Substitutions in a nanobody directed at a putative endonuclease

The target is a putative endonuclease from Burkholderiales.

Target sequence: MPRTPPAPSSTPYWLYLLECEGGVYYVGIAIDVERRFFQHLFGVGAKFTRARPPVRVLAAREYANKGAALRAELQVKSLPRARKLAFFAEAGAVLAE

Starting nanobody, numbered sequentially along the chain: QGQLVESGGGLVQPGGSLRLSCADAGDTSGTIFTAWYRQAPGKERELVAKIDSDGDTNYADFVKGRFTISRDNAKSTLYLQMNSLKPEDTAMYYCARLERRRGPFPLGSYWGQGTRVTVSA

Folding the sequences together gives this model.
Amino acid sequence: MPRTPPAPSSTPYWLYLLECEGGVYYVGIAIDVERRFFQHLFGVGAKFTRARPPVRVLAAREYANKGAALRAELQVKSLPRARKLAFFAEAGAVLAE
Amino acid sequence: QGQLVESGGGLVQPGGSLRLSCADAGDTSGTIFTAWYRQAPGKERELVAKIDSDGDTNYADFVKGRFTISRDNAKSTLYLQMNSLKPEDTAMYYCARLERRRGPFPLGSYWGQGTRVTVSA
Repeated sequence: MPRTPPAPSSTPYWLYLLECEGGVYYVGIAIDVERRFFQHLFGVGAKFTRARPPVRVLAAREYANKGAALRAELQVKSLPRARKLAFFAEAGAVLAE
Repeated sequence: QGQLVESGGGLVQPGGSLRLSCADAGDTSGTIFTAWYRQAPGKERELVAKIDSDGDTNYADFVKGRFTISRDNAKSTLYLQMNSLKPEDTAMYYCARLERRRGPFPLGSYWGQGTRVTVSA
């Protein structure tokens, strides 16, 4: 166990949807979606996106803290590919178009 | 597809040279940088070199002065001059362009299909 408890998470986190090479989707969370896109592009983001580089962000939605974003991430990951973008639209997310 | 087409790959002996080309016929007005990446079988894709819109270049540490990235704006073509090639340089080489686009998510990338470089011992 850590010797001090973690500070309460009050930093907003974004849940985001990437289109990657080959038309596949990647779901993640980040404090700064643009910086995370660069990280994925430069190969320091995730193993998946090193194999399939990011093409663009399709959607993102802000959550009040990391825990909320993580819970939403799990929900979106459990959806079929065809339903992932609709999740963001129904949630009132910022959409690429 | 950003209409990126790589060429110039092939089979070469260690110590040899190749010049890769990337024809970029798309609208380049929003370009942040263009770059070469490579991916060897069973390995992760990695940045080799990039050149920004001001002409500033950046190279991966493994390049060690052996490769030179350049761009001919009149021909809309990106080049990678590869000298002193080693077997570890064997990979599929891809060109990419990162551009700023209108809208809430201003970053988009375009990738070519790749050109194969084989350096046989």

All structures and binding outcomes here are predicted, not measured.

1. The substitution p.Arg100His replaces an arginine in the binder's CDR3 loop that forms a salt bridge with target Glu34. It is predicted to make the nanobody bind worse. The variant cannot be placed reliably on the target, perhaps because histidine, shorter and mostly uncharged, cannot maintain the bridge. Arg100 stays.

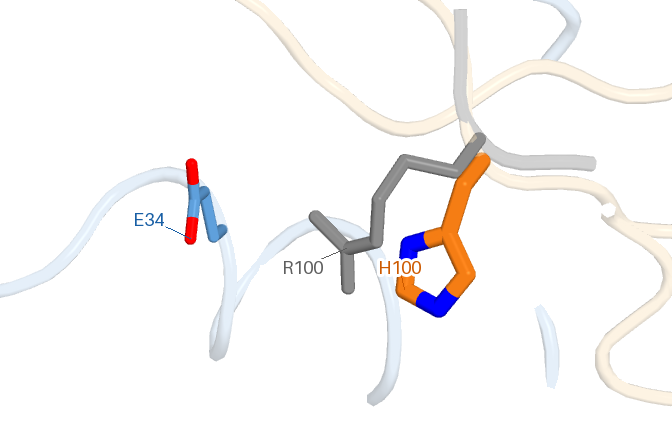
Close-up of p.Arg100His, with the old side chain in gray, the new one in orange and target Glu34 in blue. Throughout, dashed lines are the polar contacts of just the one model drawn; only those that persist from model to model count as bonds in the text.

2. In CDR3, p.Ser109Arg replaces a serine that hydrogen-bonds to the backbone of target Pro54 and pairs its own backbone with that of Val55. When this is modeled, the complex is destabilized. No dependable binding arrangement emerges; arginine may be too bulky where the two backbones meet. The substitution is dropped.

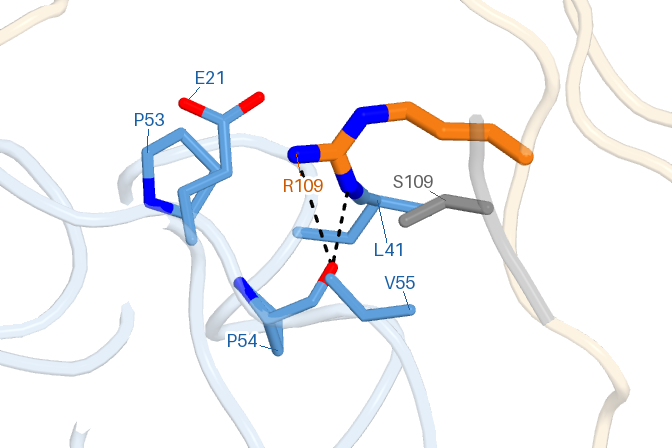
The p.Ser109Arg site with target Glu21, Leu41, Pro53, Pro54 and Val55.

3. The substitution p.Phe105Ile removes a CDR3 ring lying against the target's strand residues Val57 to Ala60 and loop residues Val94 to Ala96. The variant is a weaker predicted binder than the best design so far and is set aside. Its placement is uncertain, but isoleucine, though hydrophobic, probably covers less of this broad patch.

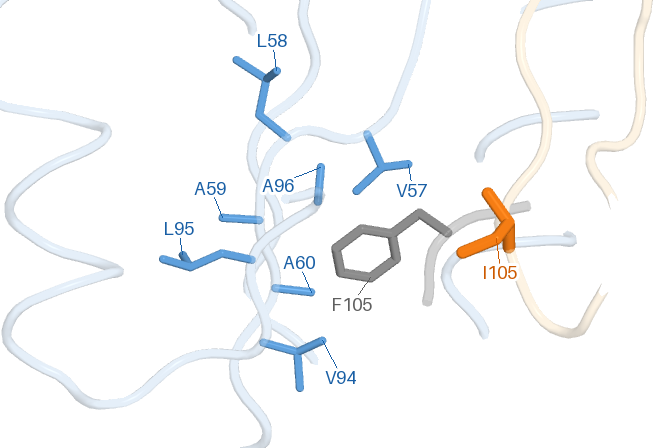
The p.Phe105Ile variant laid onto the earlier pose, with target Val57 to Ala60 and Val94 to Ala96.

4. Consider p.Pro104Ser, at a CDR3 proline resting on target Val94. It hurts predicted binding, and the modeled complex is too uncertain to interpret. Proline restricts the backbone and offers a nonpolar ring, so serine may cost both rigidity and packing. Pro104 stays.

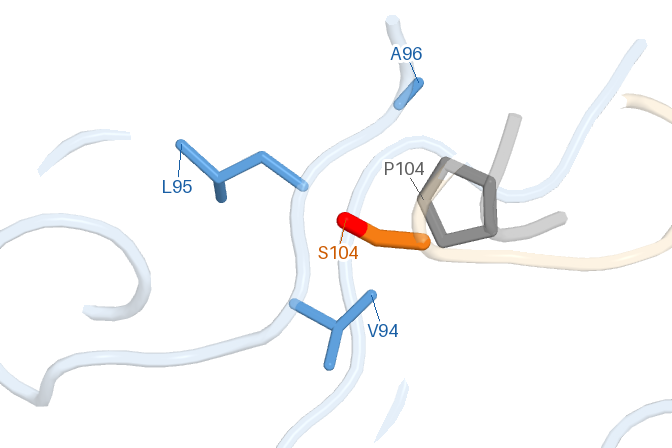
The p.Pro104Ser site with target Val94, Leu95 and Ala96.

5. The substitution p.Gly103Ser adds a side chain at a CDR3 position with no consistent target contact. Predicted binding is greatly improved, and this variant becomes the best design so far. Ser103 only grazes target Ala96, which hardly explains the gain. Serine is less flexible than glycine and may help hold the loop in shape.

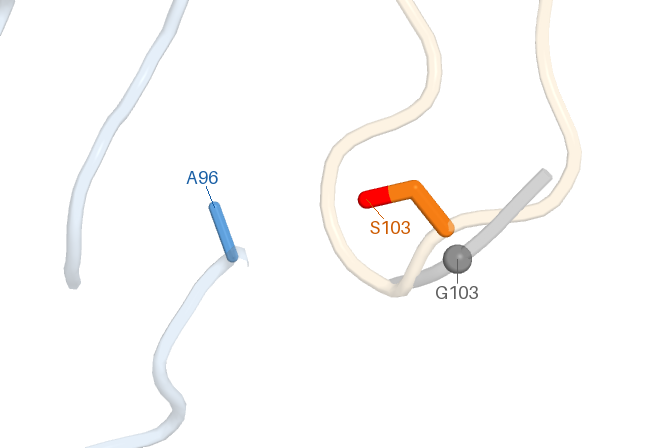
The p.Gly103Ser site with target Ala96.

6. In CDR3, p.Leu107Met alters a leucine seated against Glu34, Phe37 and Phe38 on a target helix. It is predicted to make the nanobody bind far worse, with no reliable placement. Methionine is also hydrophobic, so the site may depend on leucine's branched shape. Leu107 stays.

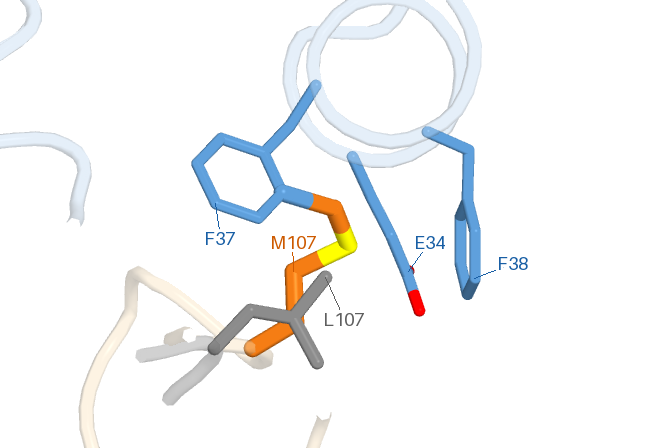
The p.Leu107Met site with target Glu34, Phe37 and Phe38.

7. In CDR1, p.Phe33Leu replaces a ring that contacts target Leu41 and Phe42. When this is modeled, the complex is strongly destabilized. Leu33 still meets Phe42 but loses Leu41, suggesting that the larger ring is needed to span these helix residues. Phe33 is retained.

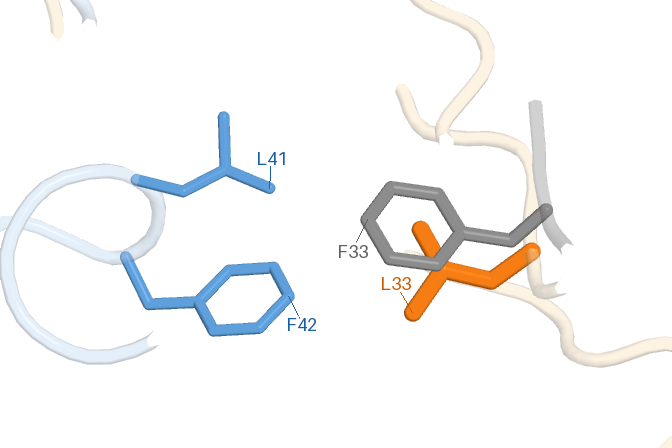
The p.Phe33Leu site with target Leu41 and Phe42.

8. The substitution p.Leu107Gln puts an amide where the binder's leucine meets target Glu34, Phe37 and Phe38. The variant is a much weaker predicted binder than the best design so far and is discarded. Its contacts cannot be assigned, but a polar group is probably a poor partner for the aromatic rings.

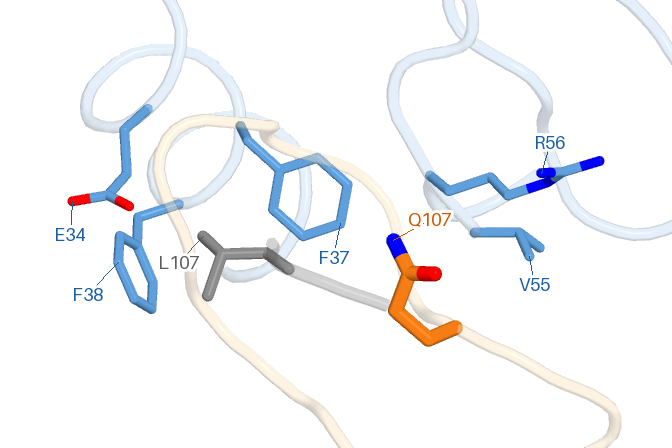
The p.Leu107Gln variant laid onto the earlier pose, with target Glu34, Phe37, Phe38, Val55 and Arg56.

9. Take p.Ser109Ala, which removes the hydroxyl from the CDR3 serine hydrogen-bonded to the backbones of target Pro54 and Val55. It helps predicted binding and is carried forward with Ser103. Ala109 keeps the backbone bond to Val55. Binder Trp111 now hydrogen-bonds to the Pro54 backbone and regains the contact with target Leu41 seen in the starting design, while binder Ser103 bonds to the backbone of target Ala96. Removing the hydroxyl may free Pro54 for the tryptophan and let the loop settle.

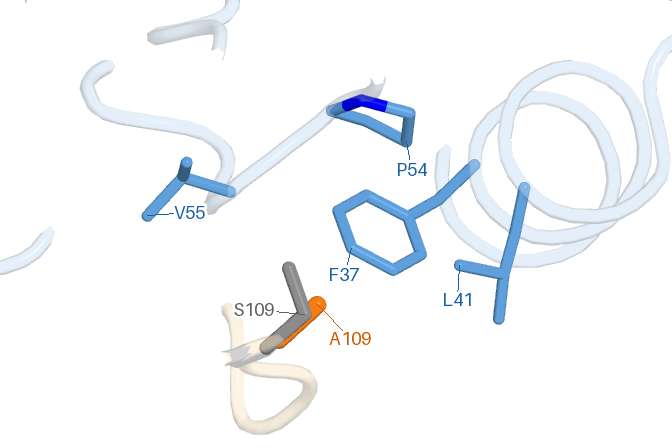
The p.Ser109Ala site with target Phe37, Leu41, Pro54 and Val55.

10. The substitution p.Leu107Thr shortens the CDR3 side chain that lies on target Glu34, Phe37 and Phe38. Predicted binding is severely impaired, and no trustworthy complex emerges. Threonine is polar and branches close to the backbone, so it probably cannot fill leucine's space. Leu107 stays.

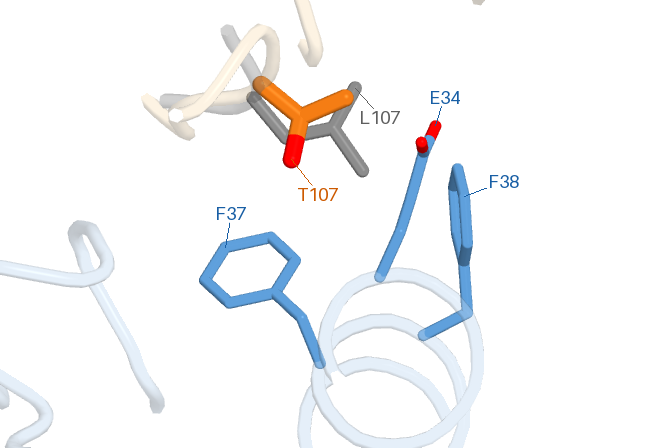
The p.Leu107Thr site with target Glu34, Phe37 and Phe38.

11. With p.Phe105Arg, a charged side chain replaces the CDR3 ring covering target Val57 to Ala60 and Val94 to Ala96. This is expected to make the nanobody bind far worse. The binding geometry is unresolved, but these nonpolar residues would offer little compensation for burying a charge. Phe105 is retained.

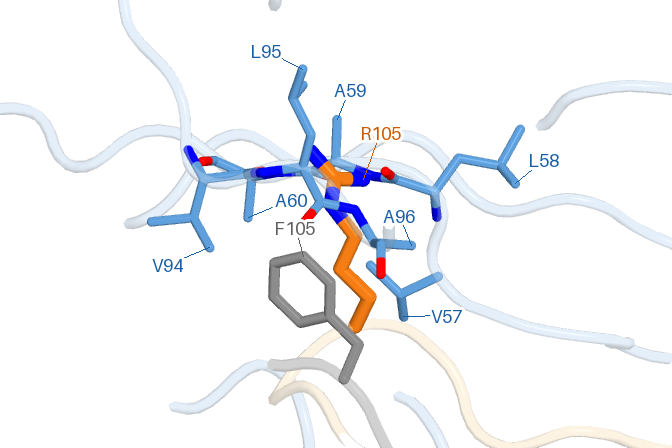
The p.Phe105Arg variant laid onto the earlier pose, with target Val57 to Ala60 and Val94 to Ala96.

12. In CDR3, p.Gly108Lys replaces a glycine that just brushes target Val55 and Arg56. When this is modeled, the complex is stabilized, and Lys108 joins Ser103 and Ala109 in the best design so far. The lysine lies against both strand residues, bringing its positive charge near that of Arg56. Packing by its long hydrocarbon stem apparently outweighs the repulsion, and a less flexible backbone may also contribute.

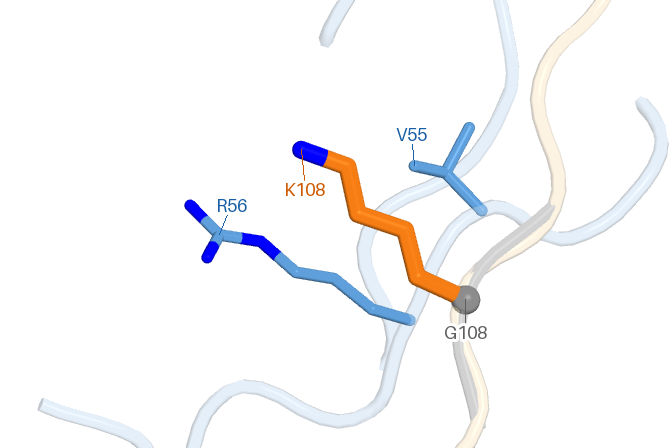
The p.Gly108Lys site with target Val55 and Arg56.

13. The substitution p.Leu98Phe enlarges a CDR3 residue that now nestles against target Phe37, Phe38 and Leu41. The variant is a much weaker predicted binder than the best design so far. It has no well-defined position on the target, possibly because the rigid ring crowds a space that leucine already fills. Leu98 stays.

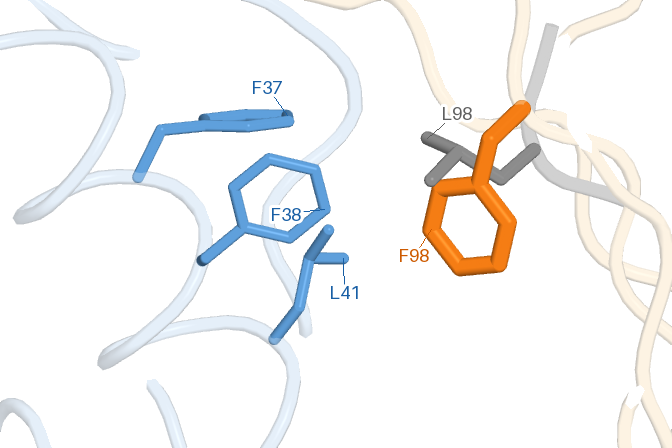
The p.Leu98Phe site with target Phe37, Phe38 and Leu41.

14. Consider p.Ala109Trp, at the CDR3 alanine whose backbone pairs with target Val55. It greatly hurts predicted binding and leaves the contacts uncertain. Together with the arginine variant, this suggests that only a small side chain fits here. Ala109 is kept.

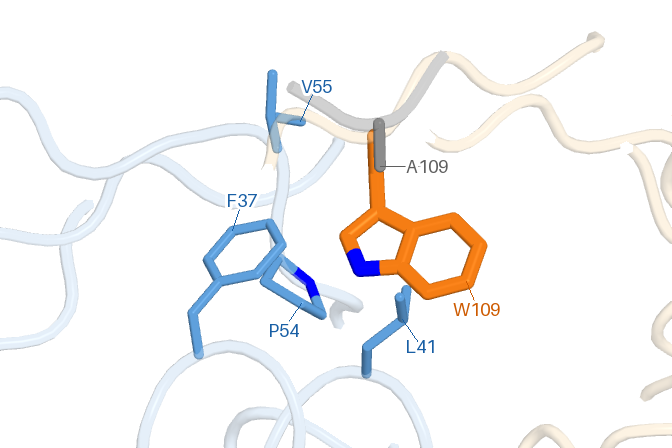
The p.Ala109Trp variant laid onto the earlier pose, with target Phe37, Leu41, Pro54 and Val55.

15. In CDR2, p.Lys50Glu reverses the charge of a lysine leaning on target Phe42. Computed binding is sharply impaired, and the variant cannot be positioned with confidence. An aromatic face generally favors a cation over an anion, which may explain the loss, although glutamate's shorter reach could also matter. Lys50 stays.

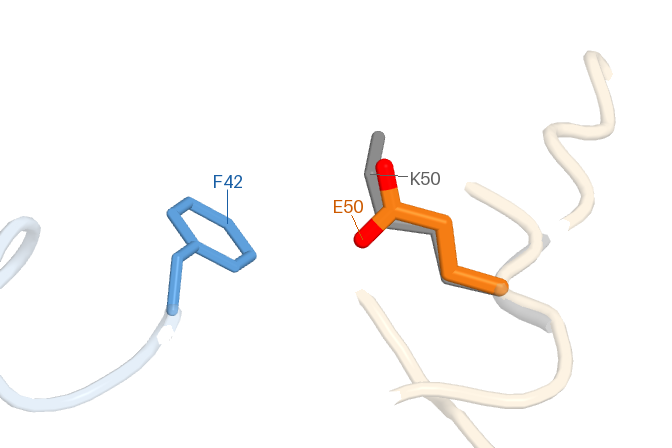
The p.Lys50Glu variant laid onto the earlier pose, with target Phe42.

16. The substitution p.Leu107Lys brings a positive charge to the CDR3 position touching target Glu34, Phe37 and Phe38. It is predicted to make the nanobody bind far worse and is not kept. Lys107 still contacts the rings and forms a salt bridge with Glu34, but binder Arg100 loses its own bridge to that residue. The variant seems merely to trade bridges while giving up leucine's fit.

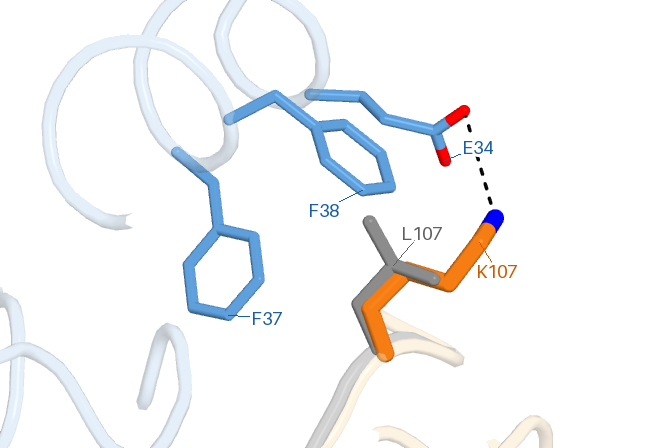
The p.Leu107Lys site with target Glu34, Phe37 and Phe38.

17. With p.Arg100Leu, a nonpolar residue replaces the CDR3 arginine paired with target Glu34. When this is modeled, the complex is strongly destabilized. Leu100 makes no lasting target contact. Binder Arg45 also loses a backbone hydrogen bond to target Arg50, and binder Leu98 parts from target Phe37, so the salt bridge may help align the wider interface. Arg100 is retained.

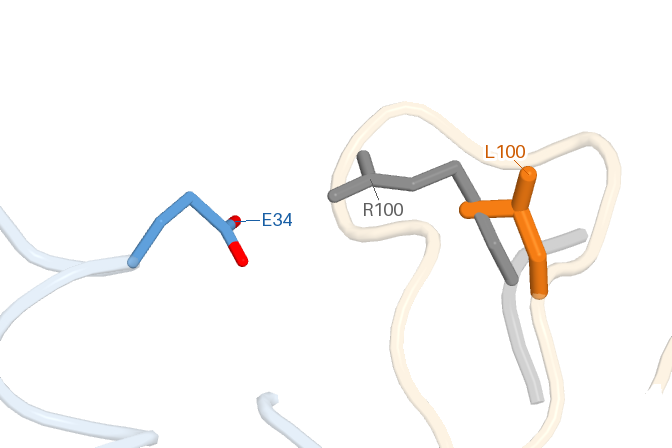
The p.Arg100Leu site with target Glu34.

18. The substitution p.Phe105Gly removes the CDR3 side chain spanning target Val57 to Ala60 and Val94 to Ala96. The variant is a far weaker predicted binder than the best design so far and is dropped. Gly105 leaves the patch and only skims target Glu34. Binder Pro104 loses target Val94 and binder Arg101 moves away from target Arg56, while binder Ala109 gains packing against target Val55. The loop appears to rearrange without its aromatic anchor.

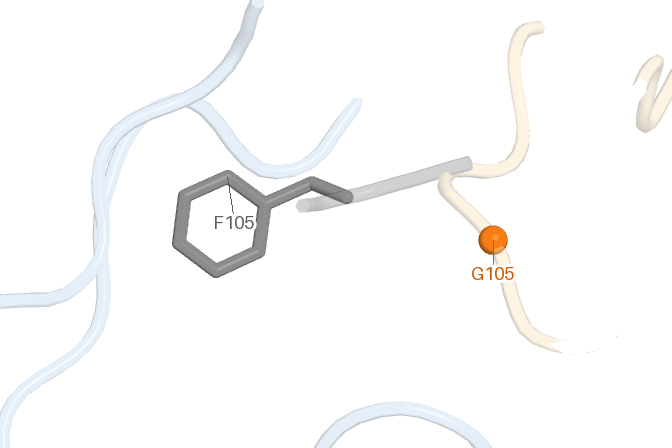
The p.Phe105Gly site, with the earlier binder laid onto the new pose.

19. Take p.Phe105Trp, which enlarges the CDR3 ring on that same target patch, Val57 to Ala60 and Val94 to Ala96. It leaves predicted binding about the same, so Phe105 stays. Trp105 keeps target Val57, Ala60, Val94 and Ala96, reaches Trp14 and Val33, and hydrogen-bonds to the Val94 backbone. These gains may be offset by the lost contacts with Leu58, Ala59 and Leu95.

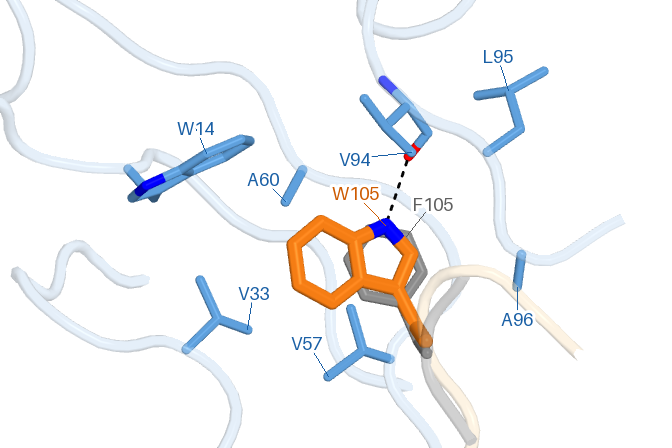
The p.Phe105Trp site with target Trp14, Val33, Val57, Ala60 and Val94 to Ala96.

The best design overall is variant 12, which combines p.Gly103Ser, p.Gly108Lys and p.Ser109Ala. It is predicted to bind far better than the starting nanobody.

Final sequence: QGQLVESGGGLVQPGGSLRLSCADAGDTSGTIFTAWYRQAPGKERELVAKIDSDGDTNYADFVKGRFTISRDNAKSTLYLQMNSLKPEDTAMYYCARLERRRSPFPLKAYWGQGTRVTVSA

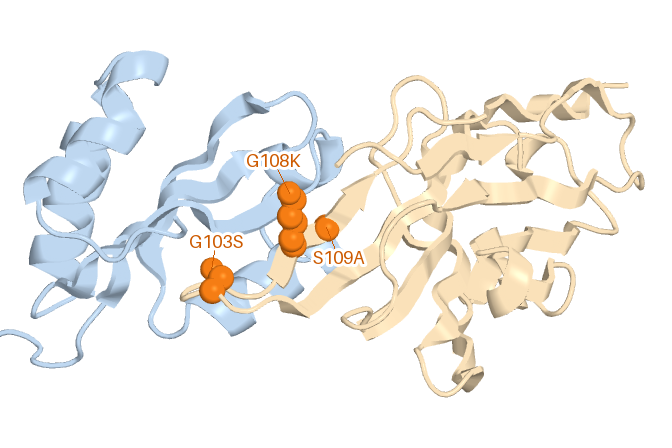
The final complex, with the target in pale blue, the binder in pale orange and the side chains that differ from the start as orange spheres.

The predictions favor a binder that fits the target's nonpolar surfaces closely. The patch formed by target Val57 to Ala60 and Val94 to Ala96 calls for an aromatic residue at binder position 105, either phenylalanine or tryptophan, with proline beside it at 104. The target helix bearing Phe37, Phe38, Leu41 and Phe42 is best matched by binder Leu98, Leu107, Phe33 and Lys50, with Arg100 pairing with target Glu34. Along the target strand at Val55 and Arg56, the predictions favor lysine at binder position 108 and a small residue, preferably alanine, at 109. Serine is preferred to glycine at 103, possibly for its effect on loop shape.

The substitutions to avoid, by these predictions, are those that add bulk at binder positions 98 or 109, remove the ring at 33, 104 or 105, or give up the positive charge at 50 or 100. Leu107 is best left alone, since even the conservative change to methionine greatly weakens predicted binding.